# Side-chain swaps in a minibinder against an OmpA-like domain

The target is an OmpA-like domain-containing protein from Bacteroidota.

Target sequence: MKEKKEFIDPYILEIKLKKIEVGGSVVLRNVFFDTGSYELLPESKSELKRLIDFLINNKTLTIELEGHTDNVGSEEMNLNLSEMRAEAVYKYCVSKGIEESRMIFKGYGYSQPIASNDTPEGRALNRRTEFKITRK

Starting minibinder sequence: MKVYAVIPDEFFEEDPLGKPNIYRAELFDKNGRLIDTVTIPYKKTGKPGVFLEYDLDTGDVFLTPVSEEEAEKLIKKYNIKVRVVKLENQ

Every structure here, and every gain, loss or unchanged result, was computed rather than measured.

## 1. Position 24

The first step put leucine in place of the binder's Arg24, a strand residue that hydrogen-bonded backbone to backbone with the target's Lys18 and lay against its Ile20 and Val26. Predicted affinity rose sharply, and the swap was carried forward. Leucine kept the backbone bond and packed against the target's Lys18 and Ile20, while the binder's Met1 and Ile35 gained contact with target Tyr11. A nonpolar side chain probably suited this hydrophobic patch better than a positive charge beside a lysine.

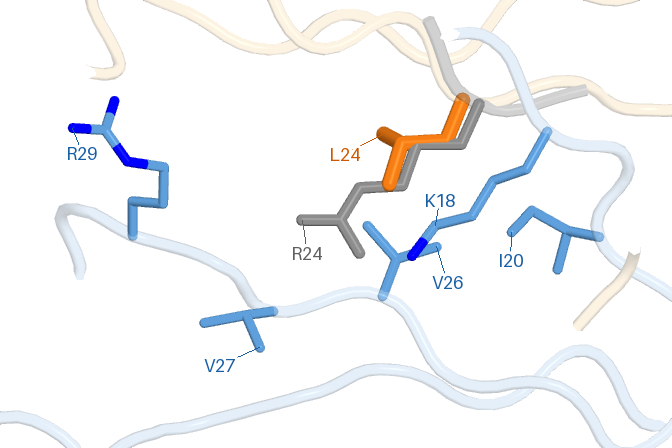
Leucine (orange) in place of Arg24 (gray), with target residues Lys18, Ile20, Val26, Val27 and Arg29 (blue). In every panel, a dashed line is a polar contact in that particular model; the text goes by what most predictions agree on, which may be fewer bonds.

## 2. Position 73

Glutamate went in place of Lys73, a binder helix residue with no lasting target contact. The design ranked about level with the best design so far, and lysine stayed. Glutamate made no stable contact either, which likely explains why reversing the charge mattered so little.

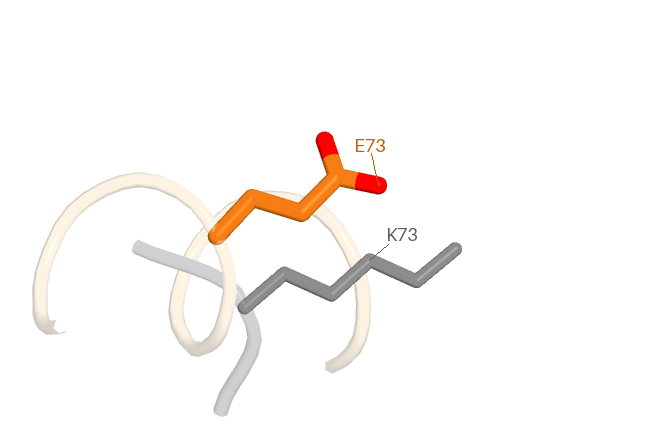
Glutamate in place of Lys73, with no target residue near enough to draw.

## 3. Position 90

Next came glutamate in place of Gln90, the binder's last residue. Glutamine touched the target's Lys18 and Ile20 and hydrogen-bonded to Lys18 and the backbones of Lys19, Glu21 and Ser25. Predicted affinity fell. Glutamate held none of these contacts steadily, and the binder's Asn89 also lost contacts. Unlike glutamine, its side chain cannot donate hydrogen bonds, and the target's Glu21 may have repelled it.

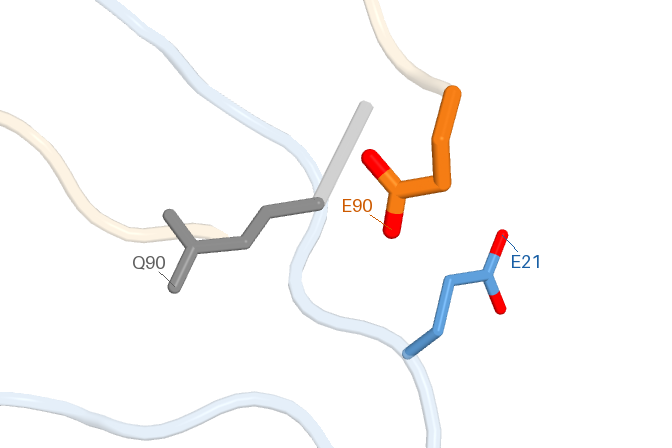
Glutamate in place of Gln90 near target Glu21, with the old binder laid onto the new pose.

## 4. Position 39

This step tried asparagine in place of Thr39, which rested on the target's Phe54 from the binder's third strand. The result was a much poorer predicted binder. Asparagine still touched Phe54, but the binder's Leu24, Ile35 and Thr37 each lost a contact. A polar amide was probably a poor match for the hydrophobic surroundings.

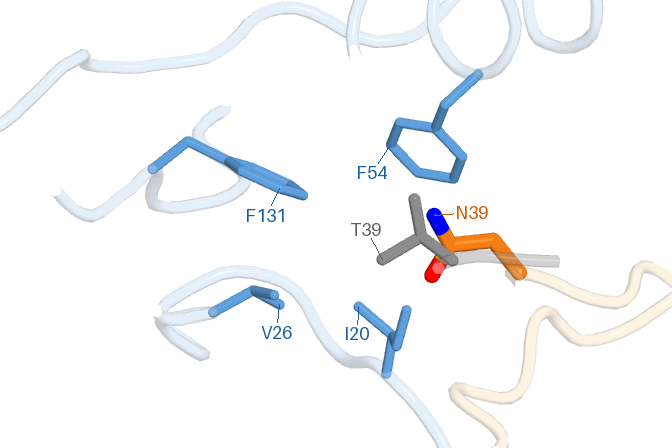
Asparagine in place of Thr39, with target Ile20, Val26, Phe54 and Phe131.

## 5. Position 5

Leucine was put in place of Ala5, which only grazed the target's Ile15 from the binder's first strand. The design ranked lower. Leucine did pack against Ile15, but the binder's Asn89 and Gln90 lost hydrogen bonds to target Glu21. The added bulk may have nudged the chains out of alignment.

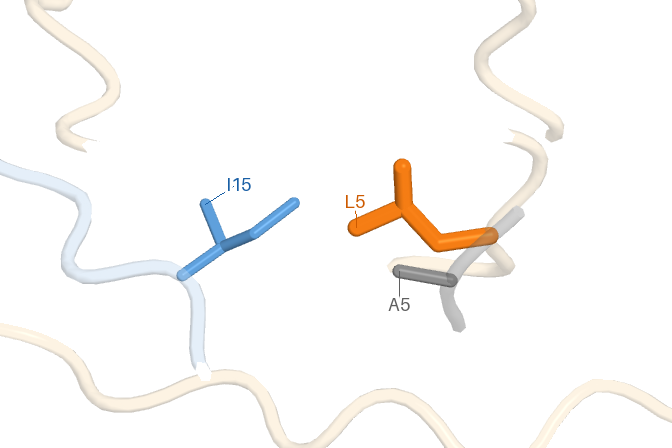
Leucine in place of Ala5, beside target Ile15.

## 6. Position 26

The binder's Glu26 made a backbone hydrogen bond with the target's Lys16 and a salt bridge with its Lys18. With glutamine in place of Glu26, predicted affinity fell steeply. The backbone bond survived, but the salt bridge did not. The two side chains are nearly the same shape, so the missing negative charge was the likely cause.

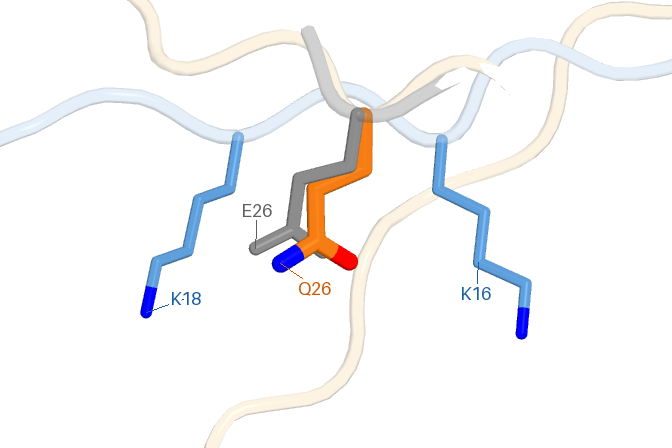
Glutamine in place of Glu26, with target Lys16 and Lys18.

## 7. Position 41

Arginine went in place of Pro41, a residue on the binder's third strand that lay against the target's Phe54 and Asn58. This design ranked far lower. Arginine touched Asn58 and hydrogen-bonded to it, but gave up Phe54, and several contacts elsewhere disappeared. A long, charged side chain seemed to fit this spot badly.

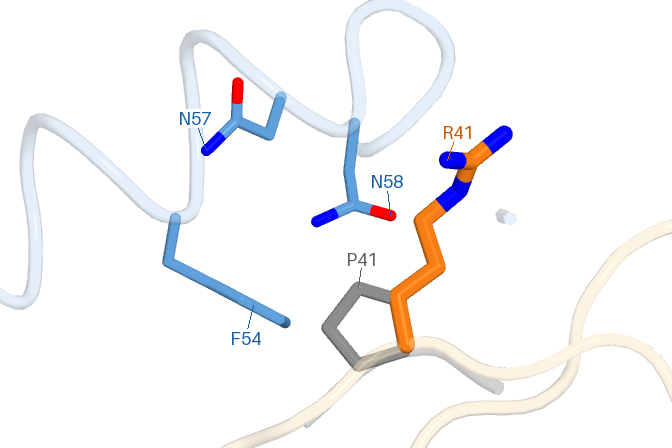
Arginine in place of Pro41, with target Phe54, Asn57 and Asn58.

## 8. Position 15

The next swap was tryptophan in place of Asp15, a binder loop residue that formed a salt bridge with the target's Lys136. It produced a far poorer predicted binder. Tryptophan merely brushed Lys136, and the salt bridge between binder Asp36 and target Arg50 vanished too. New hydrogen bonds from the binder's Pro20 and Asn21 apparently could not replace the charge pairing.

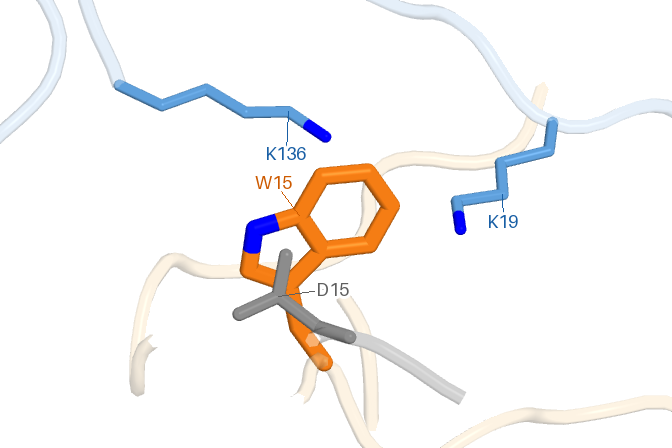
Tryptophan in place of Asp15, with target Lys19 and Lys136.

## 9. Position 3

Alanine was tried in place of Val3, which sat against the target's Ile12 on the binder's first strand. Predicted affinity dropped a long way. Alanine still reached Ile12, while elsewhere the binder's Phe11, Leu24 and Thr37 lost contacts and its Phe28 and Val82 gained some. These scattered changes offered no clear explanation.

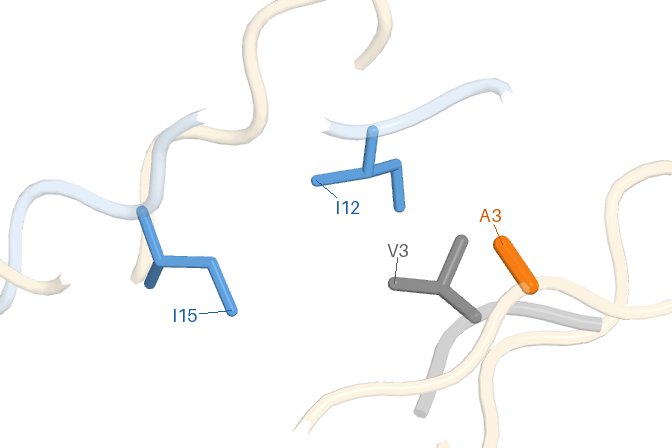
Alanine in place of Val3, with target Ile12 and Ile15.

## 10. Position 23

This step placed histidine in place of Tyr23, whose ring lay along the target's Leu17, Lys18 and Lys19 from the binder's second strand. The design ranked much lower. Histidine lost Lys18, and the binder's Asn21 let go of target Lys19 and Lys136. The smaller, more polar ring probably covered this stretch less well.

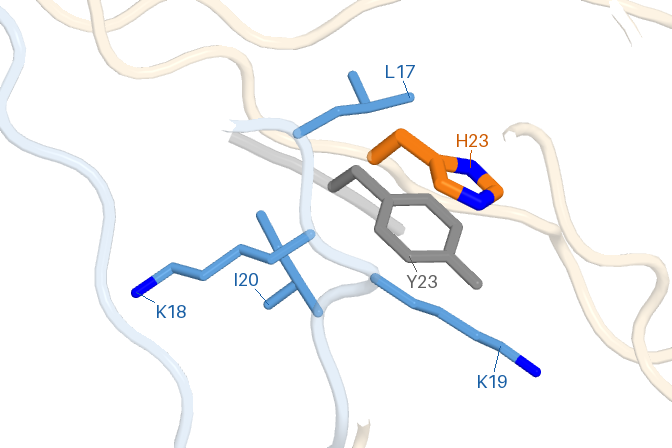
Histidine in place of Tyr23, with target Leu17, Lys18, Lys19 and Ile20.

## 11. Position 28

The binder's Phe28 paired its backbone with the target's Leu13 and Glu14 and leaned on Lys16. Valine in place of Phe28 gave a poorer predicted binder. All these contacts persisted, although the binder's Leu27 and Asn89 lost some of theirs. Perhaps valine covered less of the lysine's long hydrocarbon stem, but the contacts did not settle it.

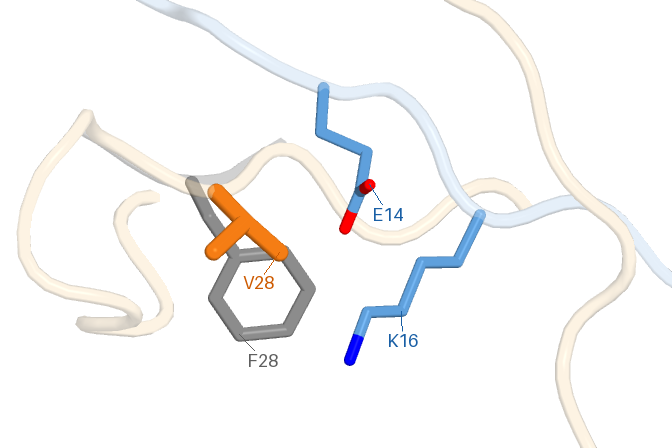
Valine in place of Phe28, with target Glu14 and Lys16.

## 12. Position 39

Leucine went in place of the binder's Thr39, which touched only Phe54 on the target. Predicted affinity rose, and this became the best design so far. Leucine reached the target's Val26 and Phe131 as well as Phe54. It probably filled a hydrophobic pocket for which threonine and asparagine were too short and polar.

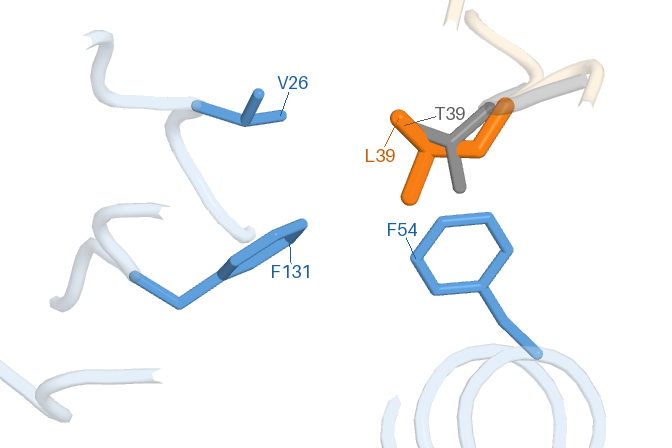
Leucine in place of Thr39, with target Val26, Phe54 and Phe131.

## 13. Position 34

Next was glycine in place of Leu34, a binder loop residue resting on the target's Arg29. The design ranked far below the best design so far. Glycine made no lasting contact, though Arg29 formed a salt bridge with binder Glu26. Removing the side chain likely cost packing and loosened the loop.

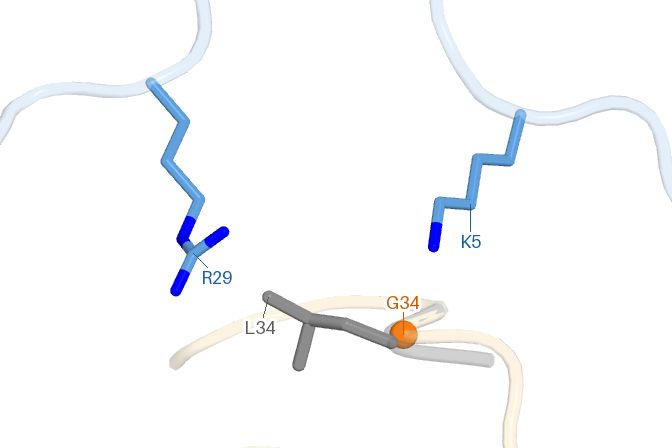
Glycine in place of Leu34, with target Lys5 and Arg29.

## 14. Position 39

Isoleucine was put in place of the binder's Leu39, which nestled among the target's Val26, Phe54 and Phe131. Predicted affinity fell. Isoleucine touched the same residues, so the contacts revealed little. It branches closer to the backbone than leucine does, and that shape may have fitted less snugly.

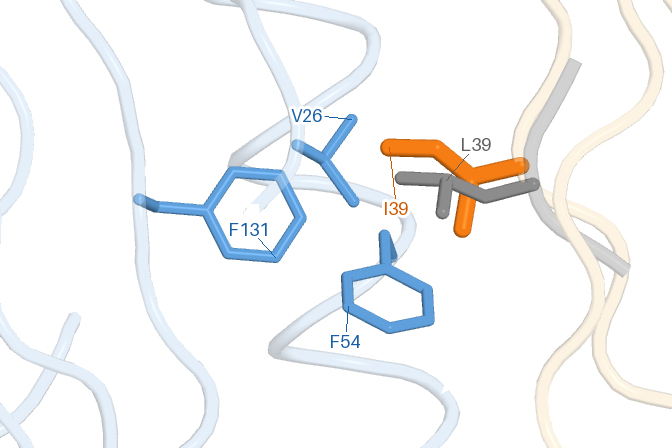
Isoleucine in place of Leu39, with target Val26, Phe54 and Phe131.

## 15. Position 52

The swap here was lysine in place of Leu52, which lay on the binder's fourth strand in faint contact with the target's Ile15. The outcome was a much poorer predicted binder. Lysine found no steady partner on the target, and binder Val3 lost hold of target Ile12. The charge may have disturbed the binder's own hydrophobic packing.

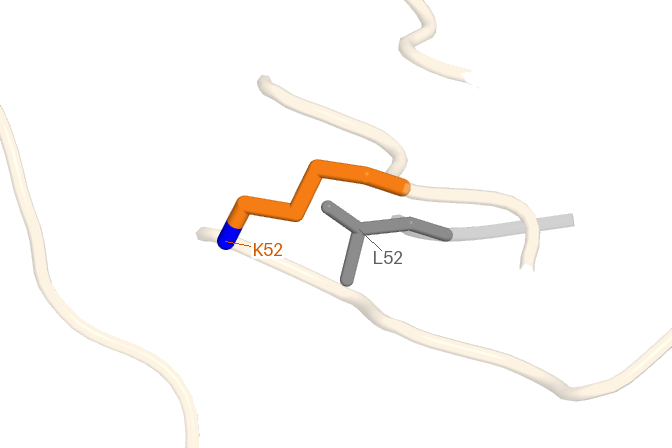
Lysine in place of Leu52, with the old binder laid onto the new pose and no target residue near enough to draw.

## 16. Position 3

Alanine in place of Val3 was tried again, now in the binder carrying Leu39, where valine still touched the target's Ile12. Predicted affinity was essentially unchanged, and valine stayed. Alanine kept that contact, and binder Leu52 gained one with target Ile15. The contrast with step 9 suggested that this swap's effect depended on the rest of the design, or that the predictions themselves varied.

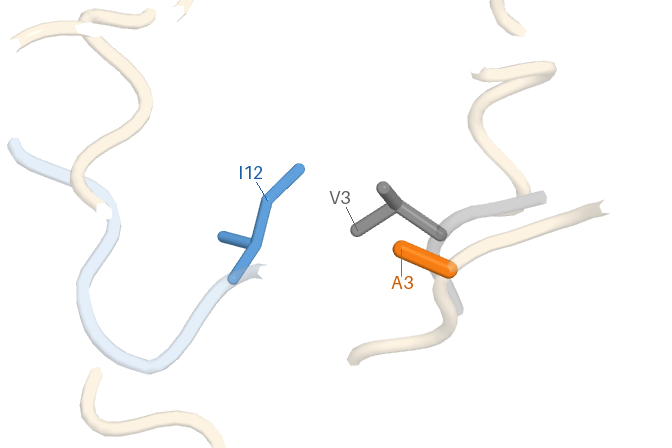
Alanine in place of Val3, beside target Ile12.

## 17. Position 35

Valine went in place of Ile35, which met the target's Ile12 from the binder's third strand. The design ranked about the same, so isoleucine was retained. Valine touched both Tyr11 and Ile12 on the target. Either branched, nonpolar side chain appeared to serve here.

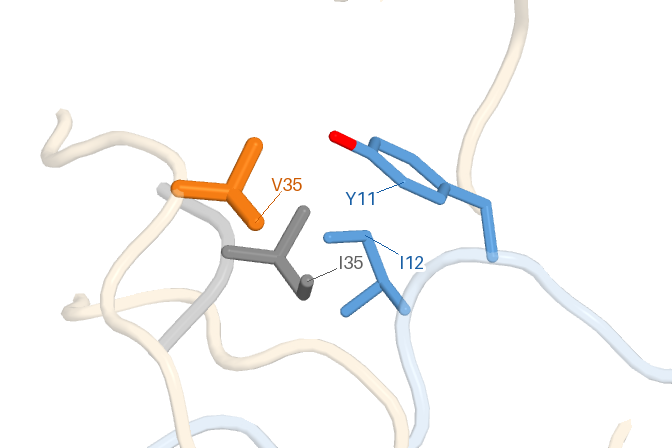
Valine in place of Ile35, with target Tyr11 and Ile12.

## 18. Position 39

This step put phenylalanine in place of the binder's Leu39, in the pocket lined by the target's Val26, Phe54 and Phe131. Predicted affinity fell sharply. The ring kept both phenylalanines but traded Val26 for Ile20, and the binder's Leu24 and Leu87 came away from target Lys18. It was probably too bulky to fit without shifting its neighbors.

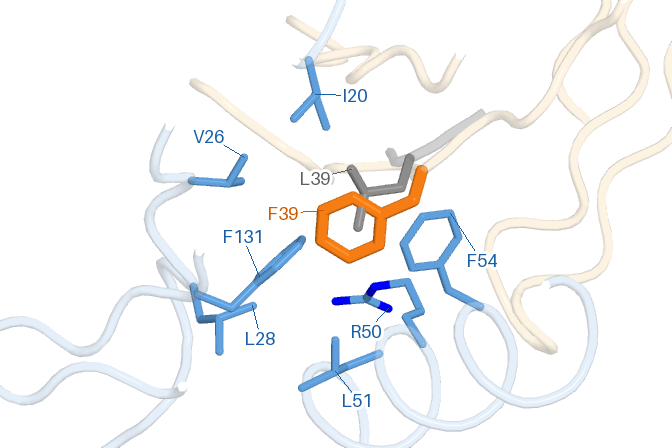
Phenylalanine in place of Leu39, with target Ile20, Val26, Leu28, Arg50, Leu51, Phe54 and Phe131.

## 19. Position 41

Serine was tried in place of the binder's Pro41, which in the best design so far rested on the target's Asn58. The result was a better predicted binder, and the swap was kept. Serine hydrogen-bonded to Asn58 and touched target Phe54, while binder Ile22 gained contact with target Leu61. Arginine had also bonded to Asn58, so serine's advantage probably lay in doing so with a small, uncharged side chain.

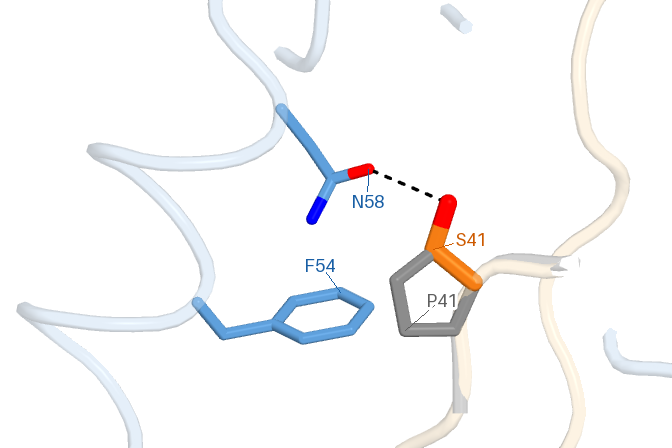
Serine in place of Pro41, with target Phe54 and Asn58.

## The final design

The best design overall carried leucine in place of Arg24, leucine in place of Thr39 and serine in place of Pro41. It ranked far higher than the starting design, and its interface was predicted with confidence.

Final sequence: MKVYAVIPDEFFEEDPLGKPNIYLAELFDKNGRLIDTVLISYKKTGKPGVFLEYDLDTGDVFLTPVSEEEAEKLIKKYNIKVRVVKLENQ

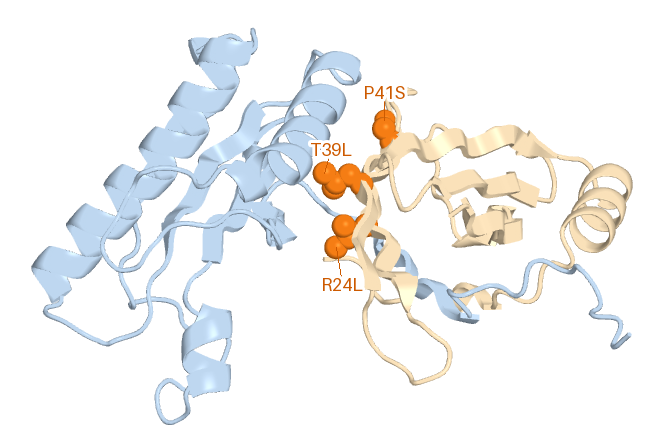
The final complex, with the target pale blue, the binder pale orange and the side chains that differ from the start as orange spheres.

## What this target wants from a binder

The predictions favored backbone pairing along the target's stretch from Leu13 to Glu21. Binder positions 22, 24, 26 and 28 supplied it from one strand, and positions 83, 85, 87 and 90 from the end of the chain.

They also favored well-sized nonpolar side chains. Leucine did well at binder position 24, by the target's Ile20 and Val26, and at 39, among its Val26, Phe54 and Phe131, where polar, differently branched and bulkier residues all ranked lower. Tyr23, Phe28 and Leu34 of the binder outranked smaller replacements, while position 35 accepted isoleucine or valine.

Among polar contacts, the models preferred acids at binder positions 15 and 26, facing the target's Lys136 and Lys18, a small hydrogen-bonding residue at 41 for its Asn58, and a neutral amide at 90.

The predictions argued against removing those acids, adding bulk at binder position 5, or introducing charge at 41, 52 or 90. Evidence on shrinking Val3 was mixed. An added contact did not by itself raise predicted affinity, and the favored swaps improved the local fit while leaving the surrounding interface largely intact.